# Point mutations in a minibinder against a Paraburkholderia BON domain-containing protein

## The starting design

The starting design was a 94-residue minibinder that lay against its target, a BON domain-containing protein from Paraburkholderia, using two helices.

Target sequence: MQNSKLITAVLAAALLAAASAYAQESSDATQSPPPLQKKVLRAQNRQTEHAVRKALTATKGLNSSGVVVLAKNGAVTLEGSVPEESQIALAQNAAQGVAQAKSVTNRLTVKEPGN

Starting binder sequence: SSWEDMSPEEREYALDDMKKMMILTNERIDLAKNMIRLIKRIIILANMLDATSDGEISKELYSTIEELAARLTRHAQSFASALAMYDKVAEQSQ

A model of the two together, with the target as the first chain:
Amino acid sequence: MQNSKLITAVLAAALLAAASAYAQESSDATQSPPPLQKKVLRAQNRQTEHAVRKALTATKGLNSSGVVVLAKNGAVTLEGSVPEESQIALAQNAAQGVAQAKSVTNRLTVKEPGN
Amino acid sequence: SSWEDMSPEEREYALDDMKKMMILTNERIDLAKNMIRLIKRIIILANMLDATSDGEISKELYSTIEELAARLTRHAQSFASALAMYDKVAEQSQ
Repeated sequence: MQNSKLITAVLAAALLAAASAYAQESSDATQSPPPLQKKVLRAQNRQTEHAVRKALTATKGLNSSGVVVLAKNGAVTLEGSVPEESQIALAQNAAQGVAQAKSVTNRLTVKEPGN
Repeated sequence: SSWEDMSPEEREYALDDMKKMMILTNERIDLAKNMIRLIKRIIILANMLDATSDGEISKELYSTIEELAARLTRHAQSFASALAMYDKVAEQSQ
């Protein structure tokens, strides 16, 4: 009986943390510009993403094959994983060096062995 | 719109979005596998904690469970973040 309460508390805490993370990541999507302006902004965001992708690919010691870059109005988010902890900082520094990247939010994790 | 009606640039964007969504899906699968492993270890340790009387063994078991629970929480947060980004990419590709 006592271990079921402990397991339940652990699972509930993890679910609450996940719900909070999802809500925080989703909050930036609430405003849409007019359709014509949206097409121009989308193209600008793709150019920013491409520039950051090039910087990541050019960075020695960084395996960025598991990294996703999303840009919105110069705000860059890095999501996914890298093979080693030291590569999280390499990705941050490479993305911050891109002129079109006004800010960088780094959500990268370290990929565990066996994958 | 259909693939045949797209410009080469539009096709490139669609392929890029599909690649992003594939990476995020694989990331969530890997995180889910690791979360399952952590849950199994926590269950084993919780059963051992119930079976032991008192002393240093109980202290060590509880400390290990707390460490694994913190790792589980971080994996769950990463899964949710990857899912949120997947949803953003899927919405933009429409």

All structures were modelled, and computation alone judged whether a mutation increased, reduced or maintained binding.

One part of the binder ran along the target's N-terminal helical stretch. There, binder Ile39, Ala46, Ile65, Ala69, Leu72, Ala76 and Ala80 met a nonpolar surface extending from target Leu6 to Tyr22. Another part covered the target's strands, with binder Leu24 and Met85 resting on Val68 and Glu79, and Met85 also reaching Leu70 and Thr77. Salt bridges joined binder Asp17, Lys20, Asp30 and Arg71 to target Arg46, Glu49, Lys111 and Glu112, respectively.

Each trial made one mutation in the reference, meaning the best design up to that point. A mutation was carried forward only if the result ranked higher.

## Trial 1: aspartate 50 to glutamine

Changing binder aspartate 50 to glutamine was predicted to be tolerated, and the starting design remained the reference. Asp50, in the first helix, lay against target Asn3 and hydrogen-bonded to it, and Gln50 did the same. Binder Ile43 also settled against target Ile7. Since asparagine can pair with either an acid or an amide, the negative charge was probably dispensable.

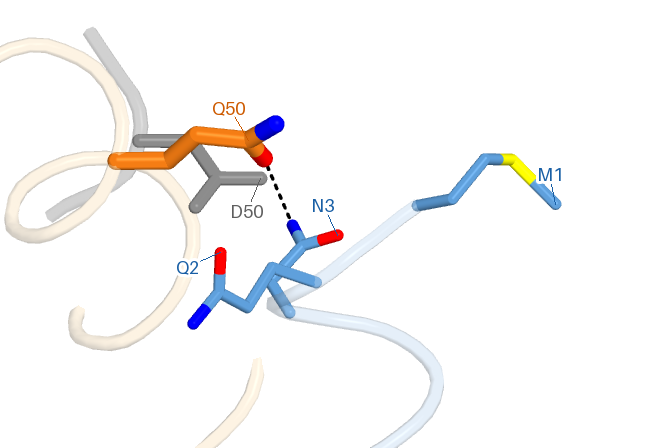
Aspartate 50 to glutamine near target Met1, Gln2 and Asn3, with the old side chain in gray, the new one in orange and target residues in blue. Each close-up shows one of several predicted models, with close polar atoms joined by dashes; the text counts only contacts that most of the models share.

## Trial 2: glutamine 92 to arginine

The mutation of glutamine 92 to arginine was predicted to improve binding, and this design became the reference. Near the end of the binder's second helix, Gln92 had only grazed target Arg42 and Leu70. The longer, positive Arg92 formed a salt bridge with target Glu49 and lay against target Arg46, despite their shared charge.

Binder Lys20 also moved clear of Arg46 and gained a hydrogen bond to the backbone of target Val69, while binder Glu27 lost its bond to target Thr109. The new ion pair and the repositioned lysine plausibly outweighed both that loss and the repulsion between the arginines.

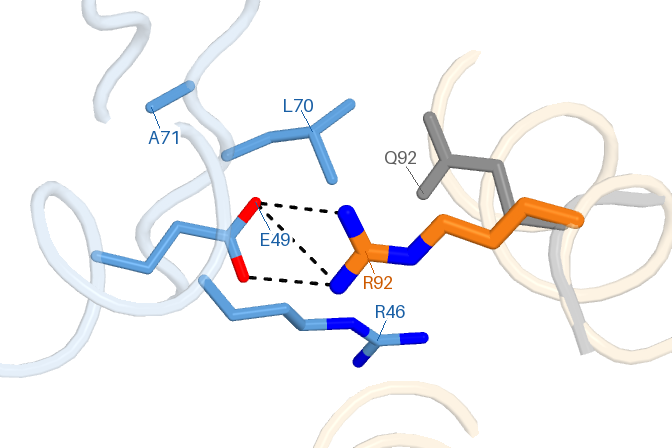
Glutamine 92 to arginine, shown with target Arg46, Glu49, Leu70 and Ala71.

## Trial 3: glutamine 77 to lysine

Predicted binding was essentially unchanged by glutamine 77 to lysine, so the mutation was not kept. In the binder's second helix, both side chains rested on target Ala17 and Ala21. Alanine offers only a methyl group, which the hydrocarbon stem of either residue could presumably cover, and the added charge found no partner.

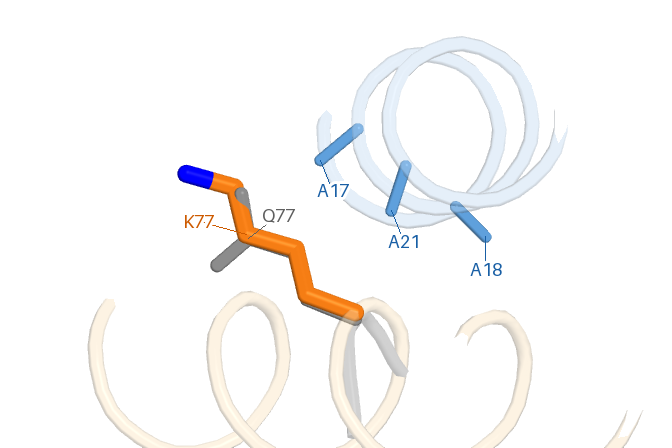
Glutamine 77 to lysine beside target Ala17, Ala18 and Ala21.

## Trial 4: glutamate 27 to histidine

Replacing glutamate 27 with histidine was predicted to strengthen binding, and the new reference carried both His27 and Arg92. Glu27, in the binder's first helix, had touched target Gly80 and hydrogen-bonded to Ser81. His27 gave up that bond for one to the Gly80 backbone, and its ring fitted against Gly80, Ser81 and Thr109.

Glycine leaves the backbone accessible, which may suit a flat ring that can also hydrogen-bond. Removing a negative charge from the neighbourhood of target Glu79 might have helped too.

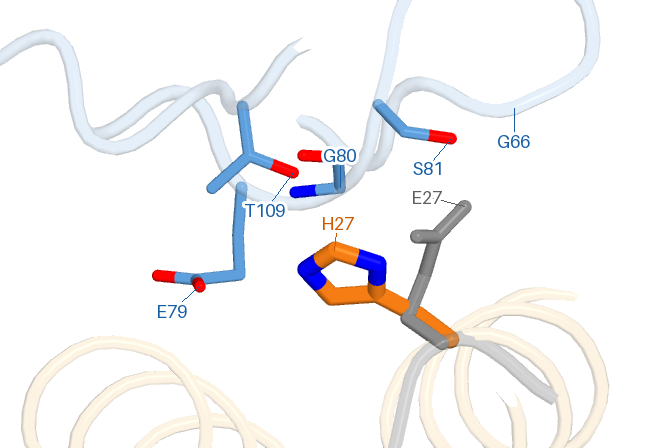
Glutamate 27 to histidine among target Gly66, Glu79, Gly80, Ser81 and Thr109.

## Trial 5: isoleucine 43 to tryptophan

Isoleucine 43 to tryptophan was predicted to be neutral and was set aside. Ile43, in the binder's first helix, had scarcely reached target Ile7, whereas the large indole covered both Ile7 and Asn3. Binder Ile42 also came onto Ile7, but binder Ala46 lost touch with it. The extra bulk seemed to redistribute the packing without improving it.

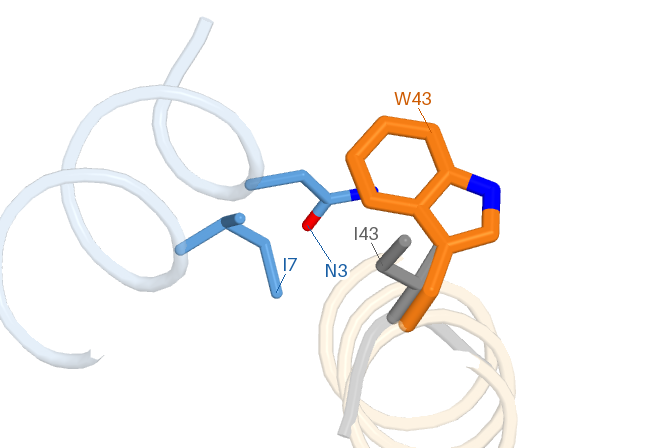
Isoleucine 43 to tryptophan next to target Asn3 and Ile7.

## Trial 6: tyrosine 13 to aspartate

With tyrosine 13 mutated to aspartate, binding was predicted to hold steady, and the reference stood. Tyr13, early in the binder's first helix, had leaned on target Arg46. Asp13 kept that contact and added a salt bridge, and binder Ile43 met target Ile7. However, binder Arg92 no longer lay against Arg46. A further exposed ion pair may have been worth little when binder Asp17 already paired with that arginine.

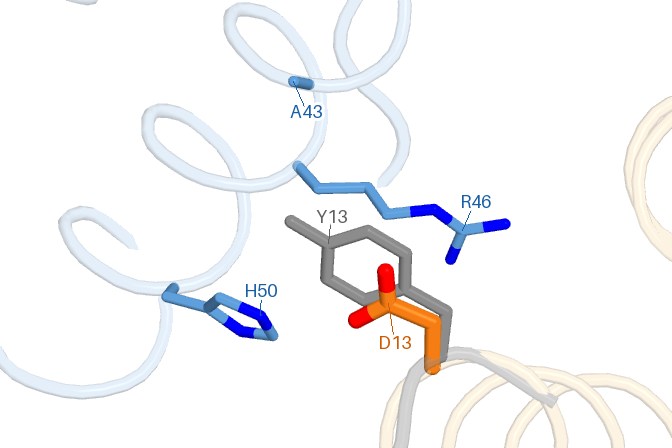
Tyrosine 13 to aspartate, with target Ala43, Arg46 and His50.

## Trial 7: aspartate 16 to asparagine

The change from aspartate 16 to asparagine was predicted to preserve binding and was not adopted. Asp16, in the binder's first helix, sat close to the similarly charged target Glu49, while neutral Asn16 made no lasting contact with the target. Binder Asp17 now lay near Glu49 instead, so the repulsion may simply have moved along by one residue.

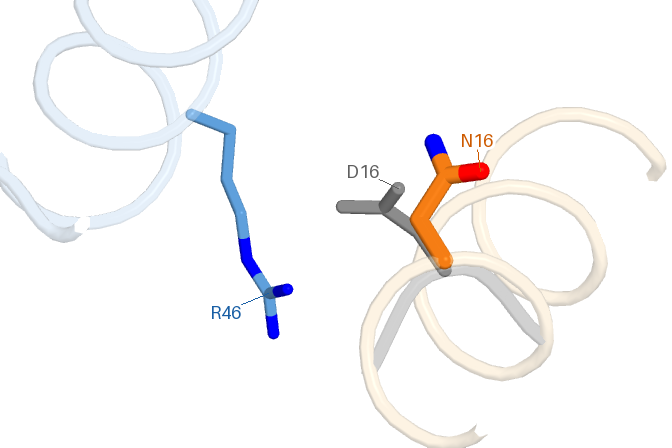
Aspartate 16 to asparagine, drawn with target Arg46.

## Trial 8: asparagine 47 to threonine

Asparagine 47 to threonine was predicted to be tolerated, leaving the reference in place. Asn47, in the binder's first helix, had hydrogen-bonded to target Asn3, which the shorter threonine hardly reached. A bond so near the target's terminus probably contributed little, as water could readily replace it.

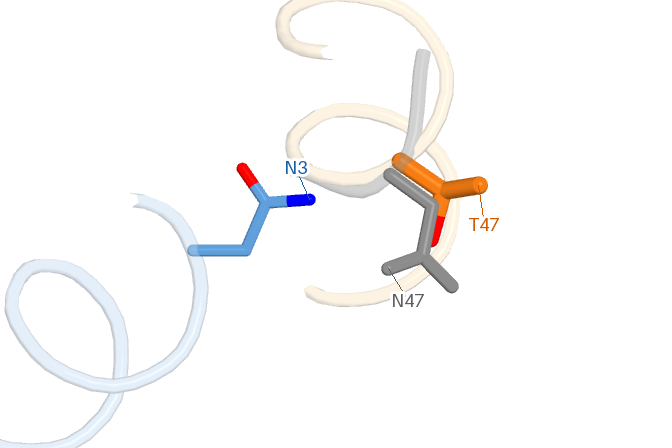
Asparagine 47 to threonine opposite target Asn3.

## Trial 9: leucine 24 to phenylalanine

Mutating leucine 24 to phenylalanine was predicted to impair binding severely, and the design was discarded. Leu24, in the binder's first helix, sat on the target's strands at Val68 and Glu79. Phe24 kept those contacts and extended to Leu70. Binder Lys20 and Val89 also came against Leu70, and binder Met85 against target Glu25.

Yet Lys20 lost its hydrogen bond to the target Val69 backbone, and binder His27 lost both its bond to the Gly80 backbone and its contact with Thr109. The larger, rigid ring probably shifted the helix on the strands, adding packing at the expense of precisely placed polar contacts.

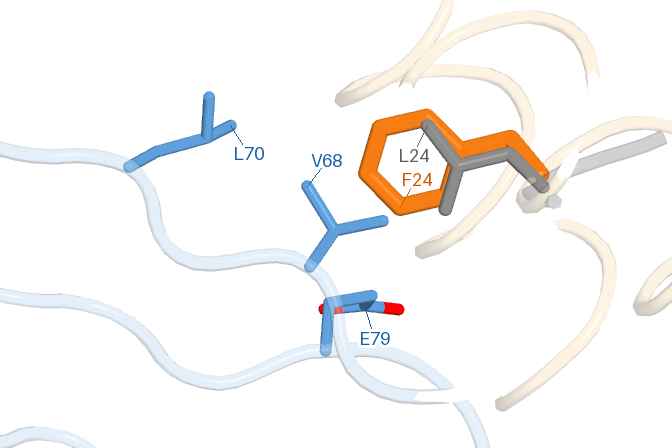
Leucine 24 to phenylalanine over target Val68, Leu70 and Glu79.

## Trial 10: glutamine 77 to arginine

No appreciable change in binding was predicted for glutamine 77 to arginine, which was not retained. Like glutamine and lysine at this binder position, arginine lay across target Ala17 and Ala21. This supported the idea that the stem supplied the contact, whatever polar group ended it.

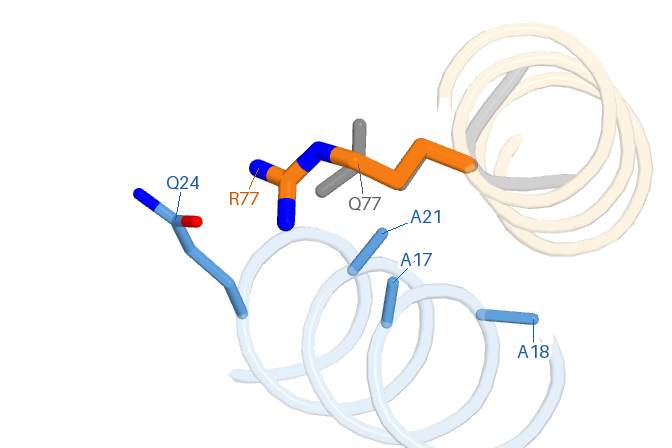
Glutamine 77 to arginine alongside target Ala17, Ala18, Ala21 and Gln24.

## Trial 11: isoleucine 43 to phenylalanine

Isoleucine 43 to phenylalanine left predicted binding about level, and the reference kept its isoleucine. The ring made fuller contact with target Ile7 than the glancing Ile43 had, and binder Asp50 gained a hydrogen bond to the target Asn3 backbone. As with tryptophan, covering more of Ile7 apparently mattered little.

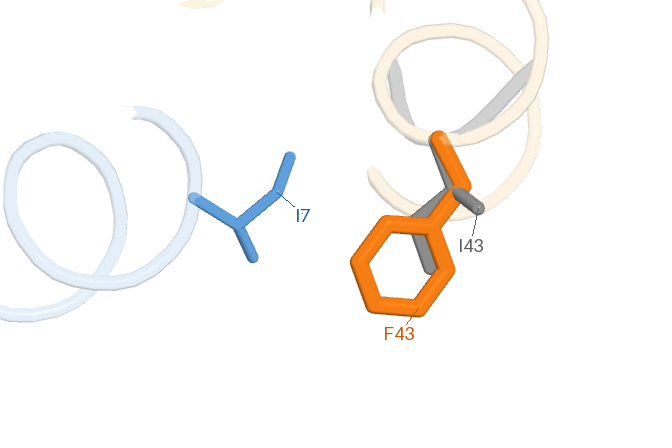
Isoleucine 43 to phenylalanine beside target Ile7.

## Trial 12: valine 89 to lysine

Valine 89 to lysine was predicted to be highly damaging and was rejected. Val89, in the binder's second helix, had only brushed target Leu70, and Lys89 held no stable target contact. The larger changes lay elsewhere. Binder Lys20 lost its bond to the target Val69 backbone, binder Asp30 lost its salt bridge to target Lys111, and binder His27 exchanged packing on target Thr109 for a hydrogen bond. Binder Arg28 paired with target Glu79, and binder His75 met target Glu112.

The local contacts did not explain so large an effect. Possibly the small nonpolar valine helped seat the binder's helices in a way that a long, charged residue could not.

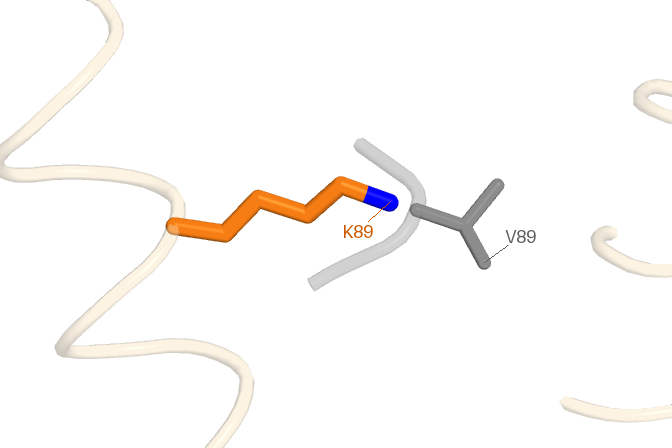
Valine 89 to lysine, with the old binder superimposed on the new pose and no target residue near enough to be drawn.

## Trial 13: tyrosine 13 to tryptophan

Exchanging tyrosine 13 for tryptophan was predicted to make little difference, so the binder's tyrosine stayed. Tyr13 had contacted target Arg46, and the broader Trp13 spread over Arg42 and Ala43 as well. Aromatic rings pair well with arginine, but extra coverage at this edge of the interface appeared to add little.

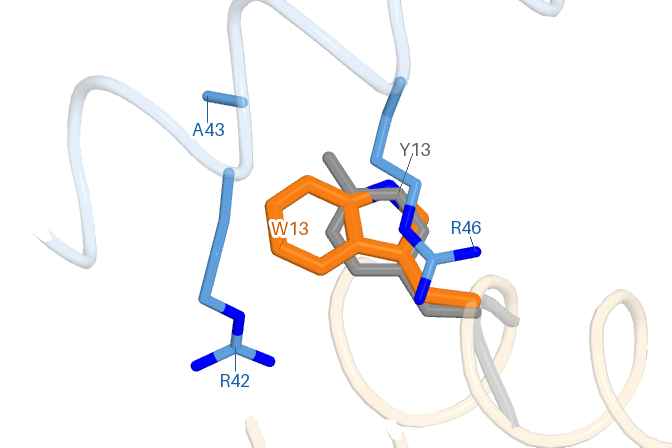
Tyrosine 13 to tryptophan against target Arg42, Ala43 and Arg46.

## Trial 14: alanine 84 to glutamate

The mutation of alanine 84 to glutamate was predicted to be tolerated and went no further. Both residues, in the binder's second helix, touched target Tyr22 and Glu25. Glu84 added a salt bridge to target Arg107, which also hydrogen-bonded to binder Ser81, but it brought a negative charge close to Glu25.

Backbone hydrogen bonds between binder Ala82 and target Glu79, and between binder Lys88 and target Glu25, disappeared, and binder Gln77 left target Ala21. Gains and losses seemed to cancel.

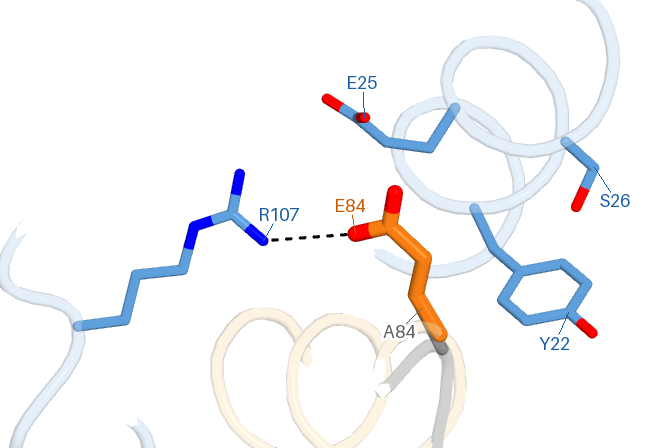
Alanine 84 to glutamate amid target Tyr22, Glu25, Ser26 and Arg107.

## Trial 15: alanine 80 to isoleucine

Binding was predicted to stay much the same after alanine 80 to isoleucine, and the reference was unchanged. Ala80, in the binder's second helix, nestled against target Ala18, Ala21 and Tyr22, while Ile80 reached only Ala18 and Tyr22. Binder Gln77 lost contact with Ala21, Ala84 with Tyr22, and Lys88 with the target Glu25 backbone. The branched side chain may have held the helices slightly apart, offsetting its greater nonpolar surface.

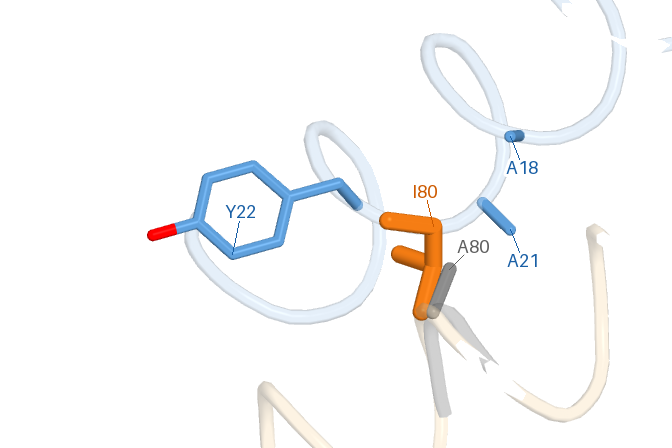
Alanine 80 to isoleucine facing target Ala18, Ala21 and Tyr22.

## Trial 16: tyrosine 13 to glutamate

Tyrosine 13 to glutamate was predicted to be neutral and was not carried forward. Like aspartate, Glu13 kept the tyrosine's contact with target Arg46 and added a salt bridge, while binder Arg92 stopped packing against that arginine. Acids and aromatic rings thus seemed to be comparable partners for Arg46.

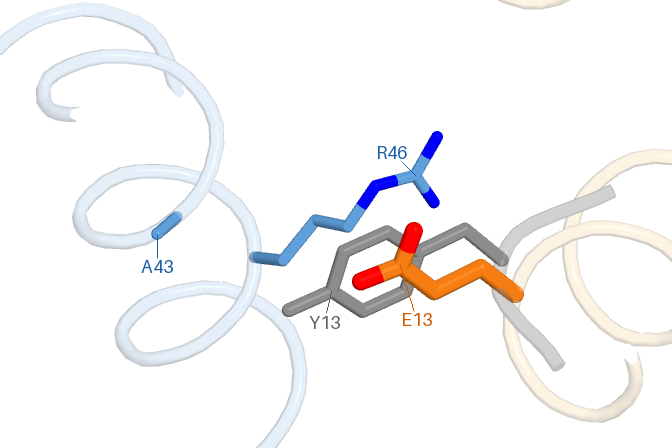
Tyrosine 13 to glutamate near target Ala43 and Arg46.

## The resulting design

The best design was the one from trial 4, combining glutamine 92 to arginine with glutamate 27 to histidine. It was predicted to bind far better than the starting design, and its interface was modelled with confidence.

Final binder sequence: SSWEDMSPEEREYALDDMKKMMILTNHRIDLAKNMIRLIKRIIILANMLDATSDGEISKELYSTIEELAARLTRHAQSFASALAMYDKVAERSQ

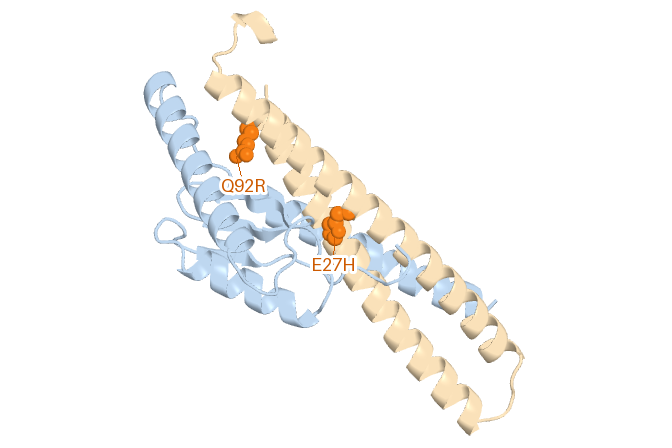
The whole final complex, with the target in pale blue, the binder in pale orange and the side chains that differ from the start as orange spheres.

## What the target wanted from a binder

The predictions favored a close fit over the target's strands and adjoining loops. At binder position 27, they preferred histidine to glutamate for reaching the Gly80 backbone and covering Ser81 and Thr109. At position 92, they preferred arginine, which paired with target Glu49. Leu24 and Val89 were best left as modest nonpolar side chains, and the substitutions to avoid were phenylalanine at 24 and lysine at 89. Both came with loss of the bond from binder Lys20 to the target Val69 backbone, suggesting that this contact marked a well-seated binder.

The modelled interface also rested on binder Ile23 and Met85 over the strands, and on alanines and aliphatic residues along the target's N-terminal helical stretch, though most of these were never varied. Binder positions 13, 16, 43, 47, 50, 77, 80 and 84 accepted every substitution tried, with no clear predicted gain. At those sites, extra bulk or another salt bridge was not enough to improve predicted binding.